Nanobody variants against a replication initiator A N-terminal domain-containing protein from Lachnospiraceae

Target sequence: MEFRKFDYIDRVHSSQYDFIRIPKAMMDNDGFFGALSIQAKLLYGLLLDRMAVSMKNHWMDEQNRAYIIYPIKEIAEDLSISQRKTSDYLSELEQFGLIEKKQRGQGKPSILYVKNFVYENV

Starting nanobody, numbered sequentially along the chain: QVQLVESGGALVQPGGSLRLSCAASGFISDKAFLRWYRQAPGKEREWVAGMLAFNGRTSYEDSVKGRFTISRDDARNTVYLQMNSLKPEDTAVYYCNVYNGQQYWGQGTQVTVSS

Every structure and binding effect described here was predicted computationally, not measured.

1. The starting nanobody, the first baseline, received D30N, F33W and Y99L. D30 had made a backbone hydrogen bond with target Q95, F33 had rested on target A35 and F96, and Y99 on target F96 and G97. The variant was predicted to bind worse and was dropped. It had no reliable pose, though reshaping both aromatics around target F96 may have spoiled the fit.

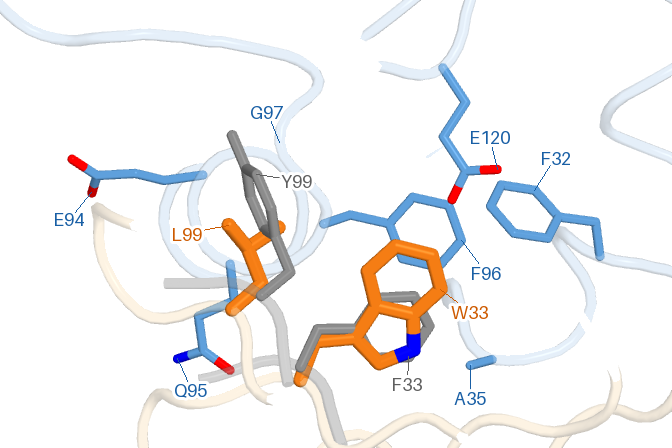
F33W and Y99L near target A35, F96 and G97, with old side chains gray, new ones orange and target residues blue. The close-ups each come from a single predicted structure, whose polar contacts are dashed; the discussion ignores those that don't recur across predictions.

2. F33I, A53N and R57K came next. Besides the F33 contacts, these involved a backbone hydrogen bond from A53 to target Q95, and R57, which hydrogen-bonded to the backbone of target G34, A35 and L36 and lay against target S37. The variant scored below the baseline and was set aside. Its placement was uncertain. Lysine keeps arginine's charge but offers fewer hydrogen-bonding options, one possible cost.

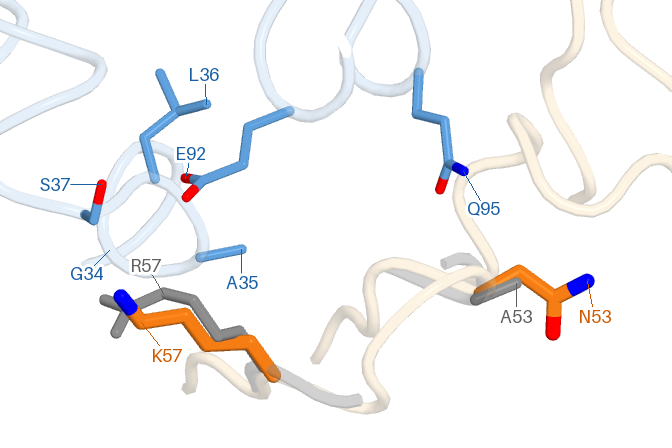
R57K and A53N overlaid on the baseline pose, with target G34 to S37 and Q95.

3. F54I, Y99F and N100Q were combined. In CDR2, F54 had covered target D88, S91, E92 and Q95, with a backbone hydrogen bond to Q95. In CDR3, Y99 had touched target F96 and G97, while N100 had no steady partner. This variant was a far better predicted binder and became the baseline.

I54 sat on the target helix at S91, E92 and Q95, F99 added target Q95 to its contacts, and Q100 stayed unengaged. Binder N55 gained hydrogen bonds to target E92 and the A35 backbone, and binder W105 reached target V122. Binder D30, F33 and R57 lost their links to target Q95, A35 and L36, respectively. A smaller residue at 54 and a less polar ring at 99 may have let the nanobody settle closer, but no replacement can be credited individually.

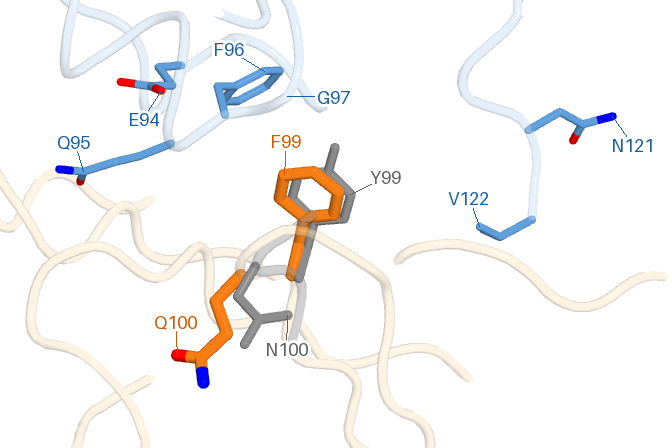
Y99F and N100Q with target Q95, F96, G97 and V122.

4. D30T, F33W and R57S were tried on the new baseline. D30 had only grazed target Q95, F33 had lain against target F32 and F96, and R57 had bonded to the backbone of target G34 and A35. The variant underperformed heavily in silico and was discarded. No dependable complex emerged. Serine probably could not span arginine's distance to the loop, and tryptophan may have crowded the target's rings.

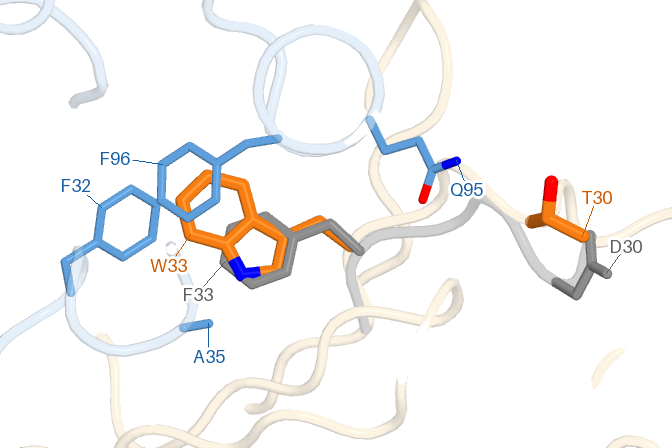
F33W and D30T superimposed on the baseline pose, with target F32, Q95 and F96.

5. F33Y, R35K and F99V altered the residues facing the target's exposed phenylalanines. F33 had touched target F32 and F96, R35 target F32, and F99 target Q95, F96 and G97. Predicted binding was much worse, so the baseline stayed. Without a trustworthy pose, I could only suspect that an added hydroxyl and smaller side chains covered this hydrophobic patch poorly.

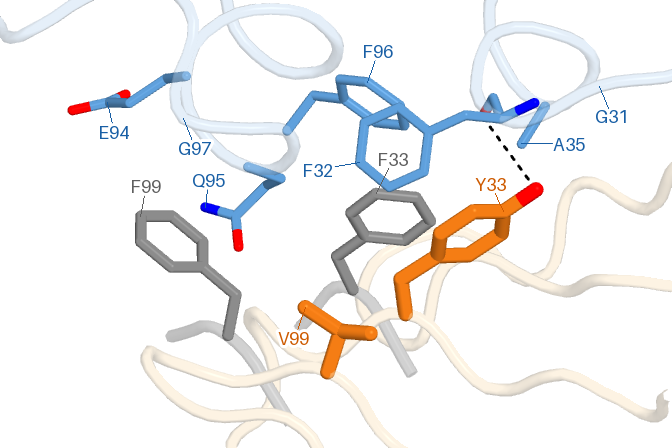
F33Y and F99V with target F32, Q95, F96 and G97.

6. F33Q, I54L and N55K changed F33's aromatic contacts, I54's seat on the target helix and N55's hydrogen bonds to target A35 and E92. The result scored far below the baseline and was not kept. The binding geometry was unresolved. Lysine might seem a natural partner for target E92, but any such benefit did not rescue this combination.

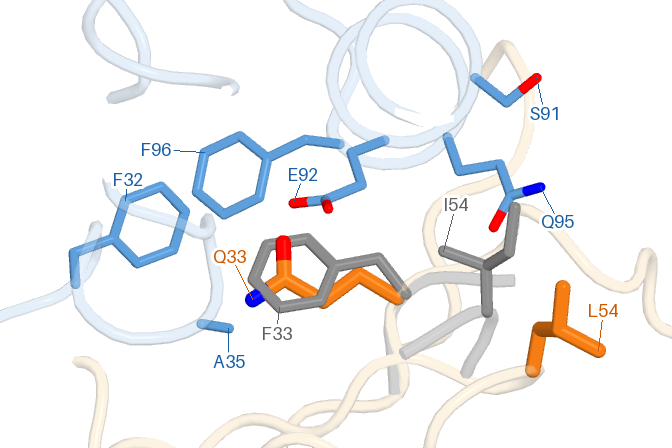
F33Q and I54L laid over the baseline pose, with target F32, E92, Q95 and F96.

7. This variant carried A32N, R35A and L52W. A32 had brushed target Q95, R35 had leaned on target F32, and L52 had nestled among target A35, E92, Q95 and F96. It was a much poorer predicted binder and was dropped. It could not be placed reliably. Tryptophan may have been too bulky between the target's loop and helix, while alanine would have left target F32 less covered.

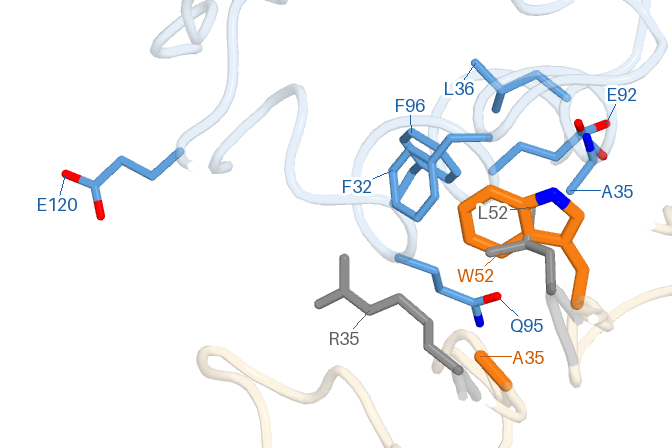
L52W and R35A with target F32, A35, E92, Q95 and F96.

8. S59A was tested alone. This CDR2 serine had hydrogen-bonded to the backbone of target G31 and touched target G34. The variant was predicted to bind far worse, and serine was retained. A59 still met target G34, but the hydrogen bond was gone. Binder Y37 also lost target V122, while binder R57 regained its bond to the target L36 backbone. Since only a hydroxyl was removed, a small polar group seemed valuable beside this glycine-rich loop.

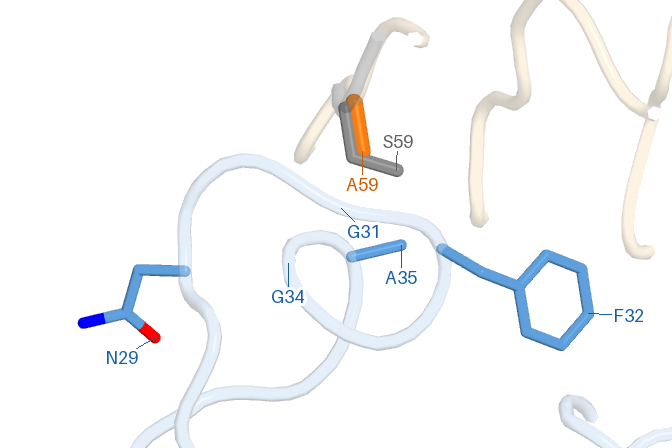
S59A beside target G31, F32 and G34.

9. F33W, L52G and R57W replaced residues that had contacted the target's phenylalanines, its loop-helix junction and its G34 to S37 stretch, respectively. The variant fell well below the baseline in score and was discarded. No convincing pose was found. Glycine probably left a hollow where leucine had been, and tryptophan could hardly reproduce arginine's hydrogen bonding.

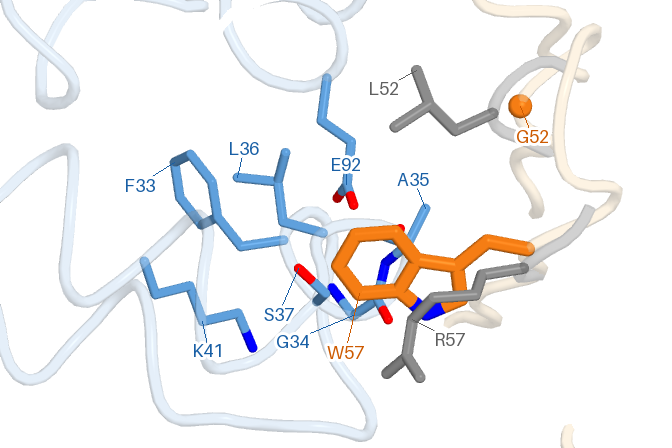
R57W and L52G overlaid on the baseline pose, with target G34 to S37 and E92.

10. L52M, I54H and S59T were all in CDR2, where L52 and I54 had lain against the target helix and S59 against target G31 and G34. In silico the variant greatly underperformed, leaving the baseline in place. Its orientation was uncertain. Methionine and threonine were conservative choices, which made histidine the most obvious chemical change, though this variant could not separate them.

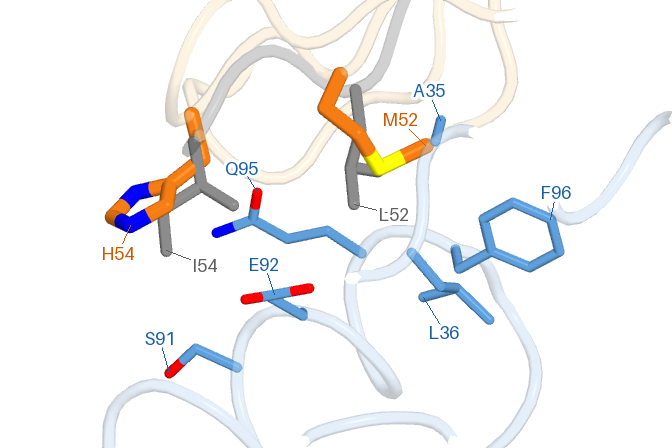
L52M and I54H superimposed on the baseline pose, with target A35, S91, E92, Q95 and F96.

11. F33G, I54R and R57G were made together. The old side chains had touched target F32 and F96, the helix around target E92, and the loop around target A35, respectively. The variant was predicted to bind much worse and was not carried forward. It yielded no credible complex. The glycines stripped away contact surface, and an arginine near acidic target D88 and E92 apparently could not compensate.

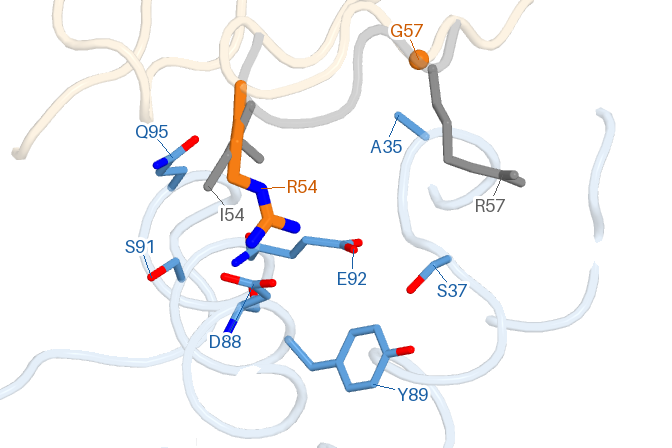
R57G and I54R laid over the baseline pose, with target A35, S37, D88 and E92.

12. L52A, N55L and R57Q changed residues that had all contacted target A35, L52 through packing and the others through hydrogen bonds to its backbone. This was a far poorer predicted binder, and the baseline stood. With no settled pose, the cause remained an inference: alanine fills less space, leucine's side chain cannot hydrogen-bond, and glutamine has less reach than arginine.

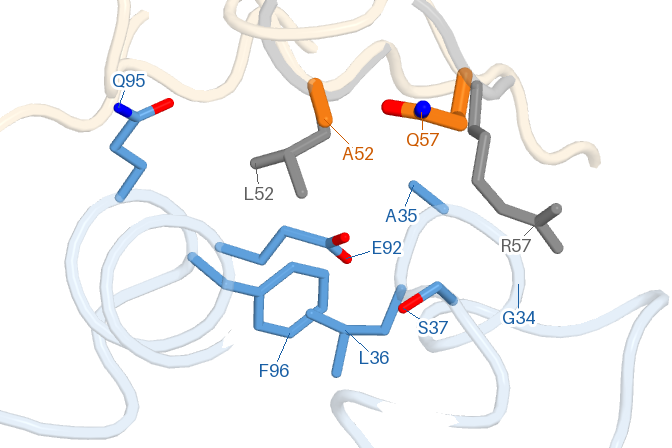
R57Q and L52A overlaid on the baseline pose, with target G34, A35, E92 and F96.

13. I54H was then tried by itself, replacing the isoleucine on target S91, E92 and Q95. It scored far below the baseline and was dropped. The pose again became unreliable, so this replacement alone could have accounted for variant 10. Because phenylalanine had been accommodated here in the starting nanobody, histidine's polarity may have mattered more than its ring.

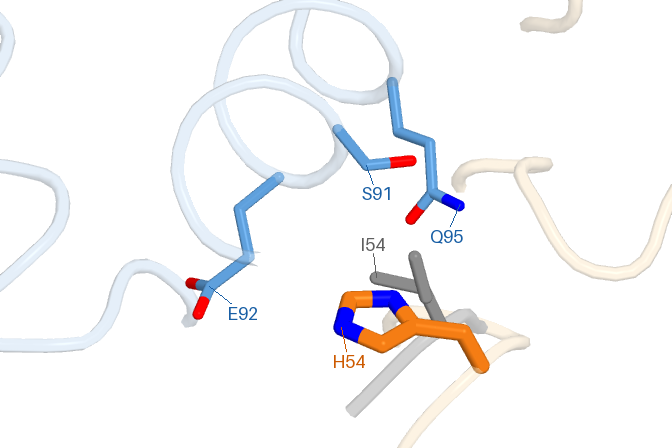
I54H with target S91, E92 and Q95.

14. A53G removed a methyl group from a CDR2 residue with no steady target contact. The variant outperformed the baseline in silico and took its place. G53 made no lasting contact either, but binder N55 now packed against target E92, while binder L52 lost E92 and binder Y37 lost target V122. The effect was presumably indirect, with glycine's backbone freedom letting the loop adjust.

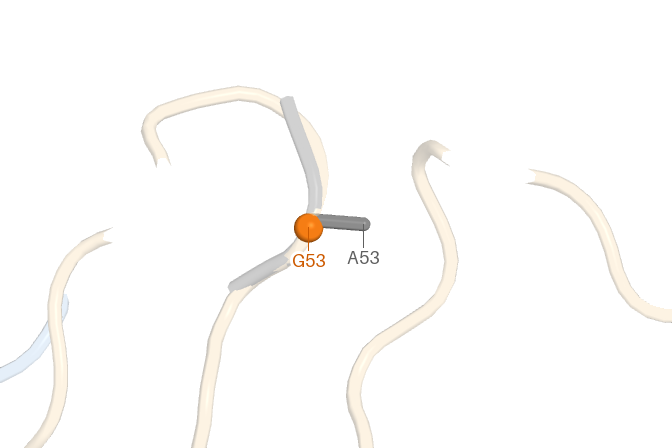
A53G, with no target residue close enough to be drawn.

15. R57Y replaced an arginine that, in this baseline, simply rested on target A35. Predicted binding became far worse, and arginine stayed. No reliable pose remained, and that modest contact did not explain so large a loss. Arginine's flexibility, charge or ability to bond with the loop backbone, as seen earlier, may have mattered.

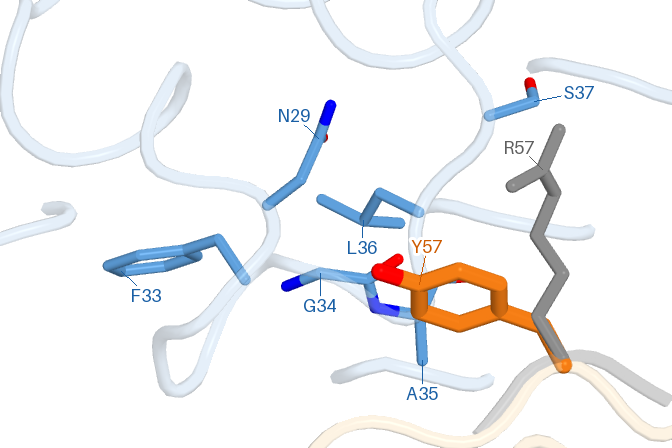
R57Y superimposed on the baseline pose, with target G34 to S37.

16. A32L enlarged a CDR1 residue that had only skimmed target Q95. The variant was a poorer predicted binder and was set aside. L32 still hardly reached Q95. Binder K31 and I54 gained backbone hydrogen bonds to that residue and binder L52 regained target E92, while binder F99 lost Q95. These shifts did not clearly explain the decline, and they showed that added hydrogen bonds need not improve a prediction.

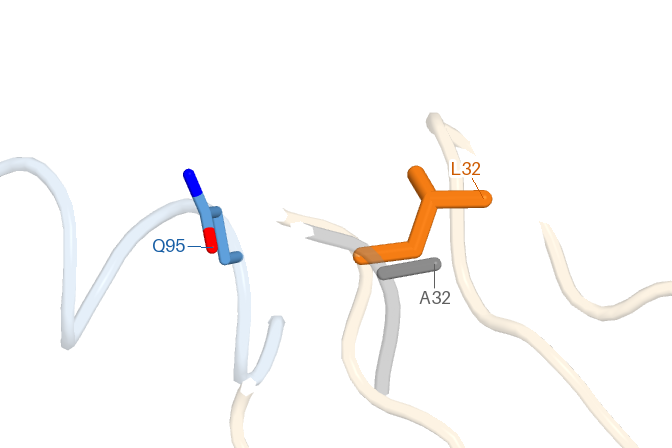
A32L near target Q95.

17. R35E, I54L and R57Y were combined, at positions that had touched target F32, the target helix and target A35, respectively. The variant scored far below the baseline and was discarded. It had no dependable pose. R57Y had already been very costly alone, so little could be concluded about the other replacements.

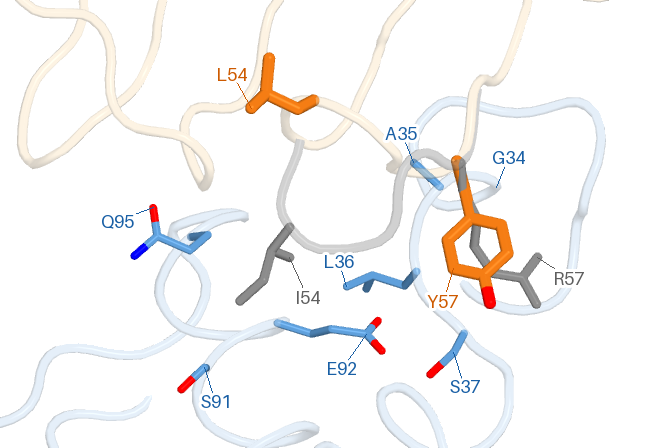
R57Y and I54L laid over the baseline pose, with target A35, S37, S91, E92 and Q95.

18. N55Y replaced the asparagine that had hydrogen-bonded to the target A35 backbone and to target E92, also packing against the latter. The variant was predicted to bind much worse and was not kept. Its placement was unresolved. A bulky tyrosine probably could not mimic the compact amide's bridge between the target's loop and helix.

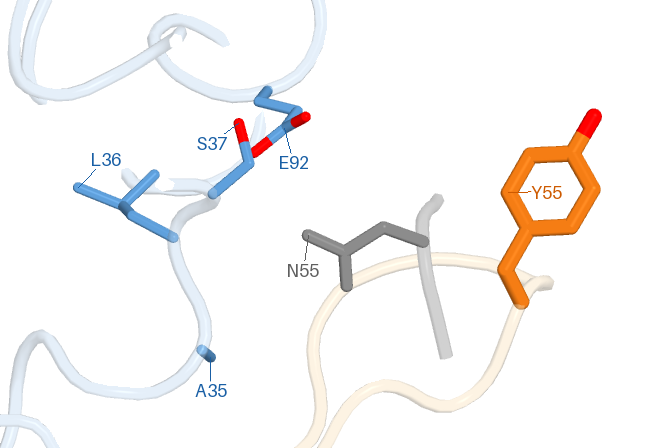
N55Y with target A35, L36, S37 and E92.

The best design overall was variant 14, carrying A53G, F54I, Y99F and N100Q. It was predicted to bind far better than the start, although its modelled interface was only moderately confident.

Final sequence: QVQLVESGGALVQPGGSLRLSCAASGFISDKAFLRWYRQAPGKEREWVAGMLGINGRTSYEDSVKGRFTISRDDARNTVYLQMNSLKPEDTAVYYCNVFQGQQYWGQGTQVTVSS

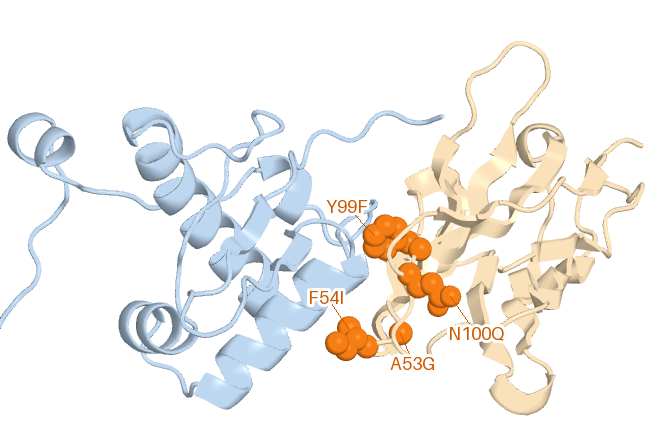
The final complex, with the target pale blue, the nanobody pale orange and side chains differing from the start as orange spheres.

On this target, the predictions favored hydrophobic cover for F32, F96 and the neighboring helix. Binder F33, L52, I54 and F99 supplied much of it, with R35 and W47 against target F32 and W105 on target V122. At the edge, binder K65 formed a salt bridge with target D30, while binder D62 sat near like-charged target D28 and D30. Neither position was varied.

The clearest preferences came from single replacements in the binder's CDR2: flexible glycine at 53, nonpolar isoleucine at 54, a compact amide at 55, arginine at 57 and serine at 59, although the final model no longer showed that serine's hydrogen bond. The predictions argued against histidine at 54, tyrosine at 55 or 57, alanine at 59 and leucine at 32. Every variant altering binder F33, R35 or L52 also scored lower, but always alongside other replacements, so keeping those residues was favored on weaker evidence.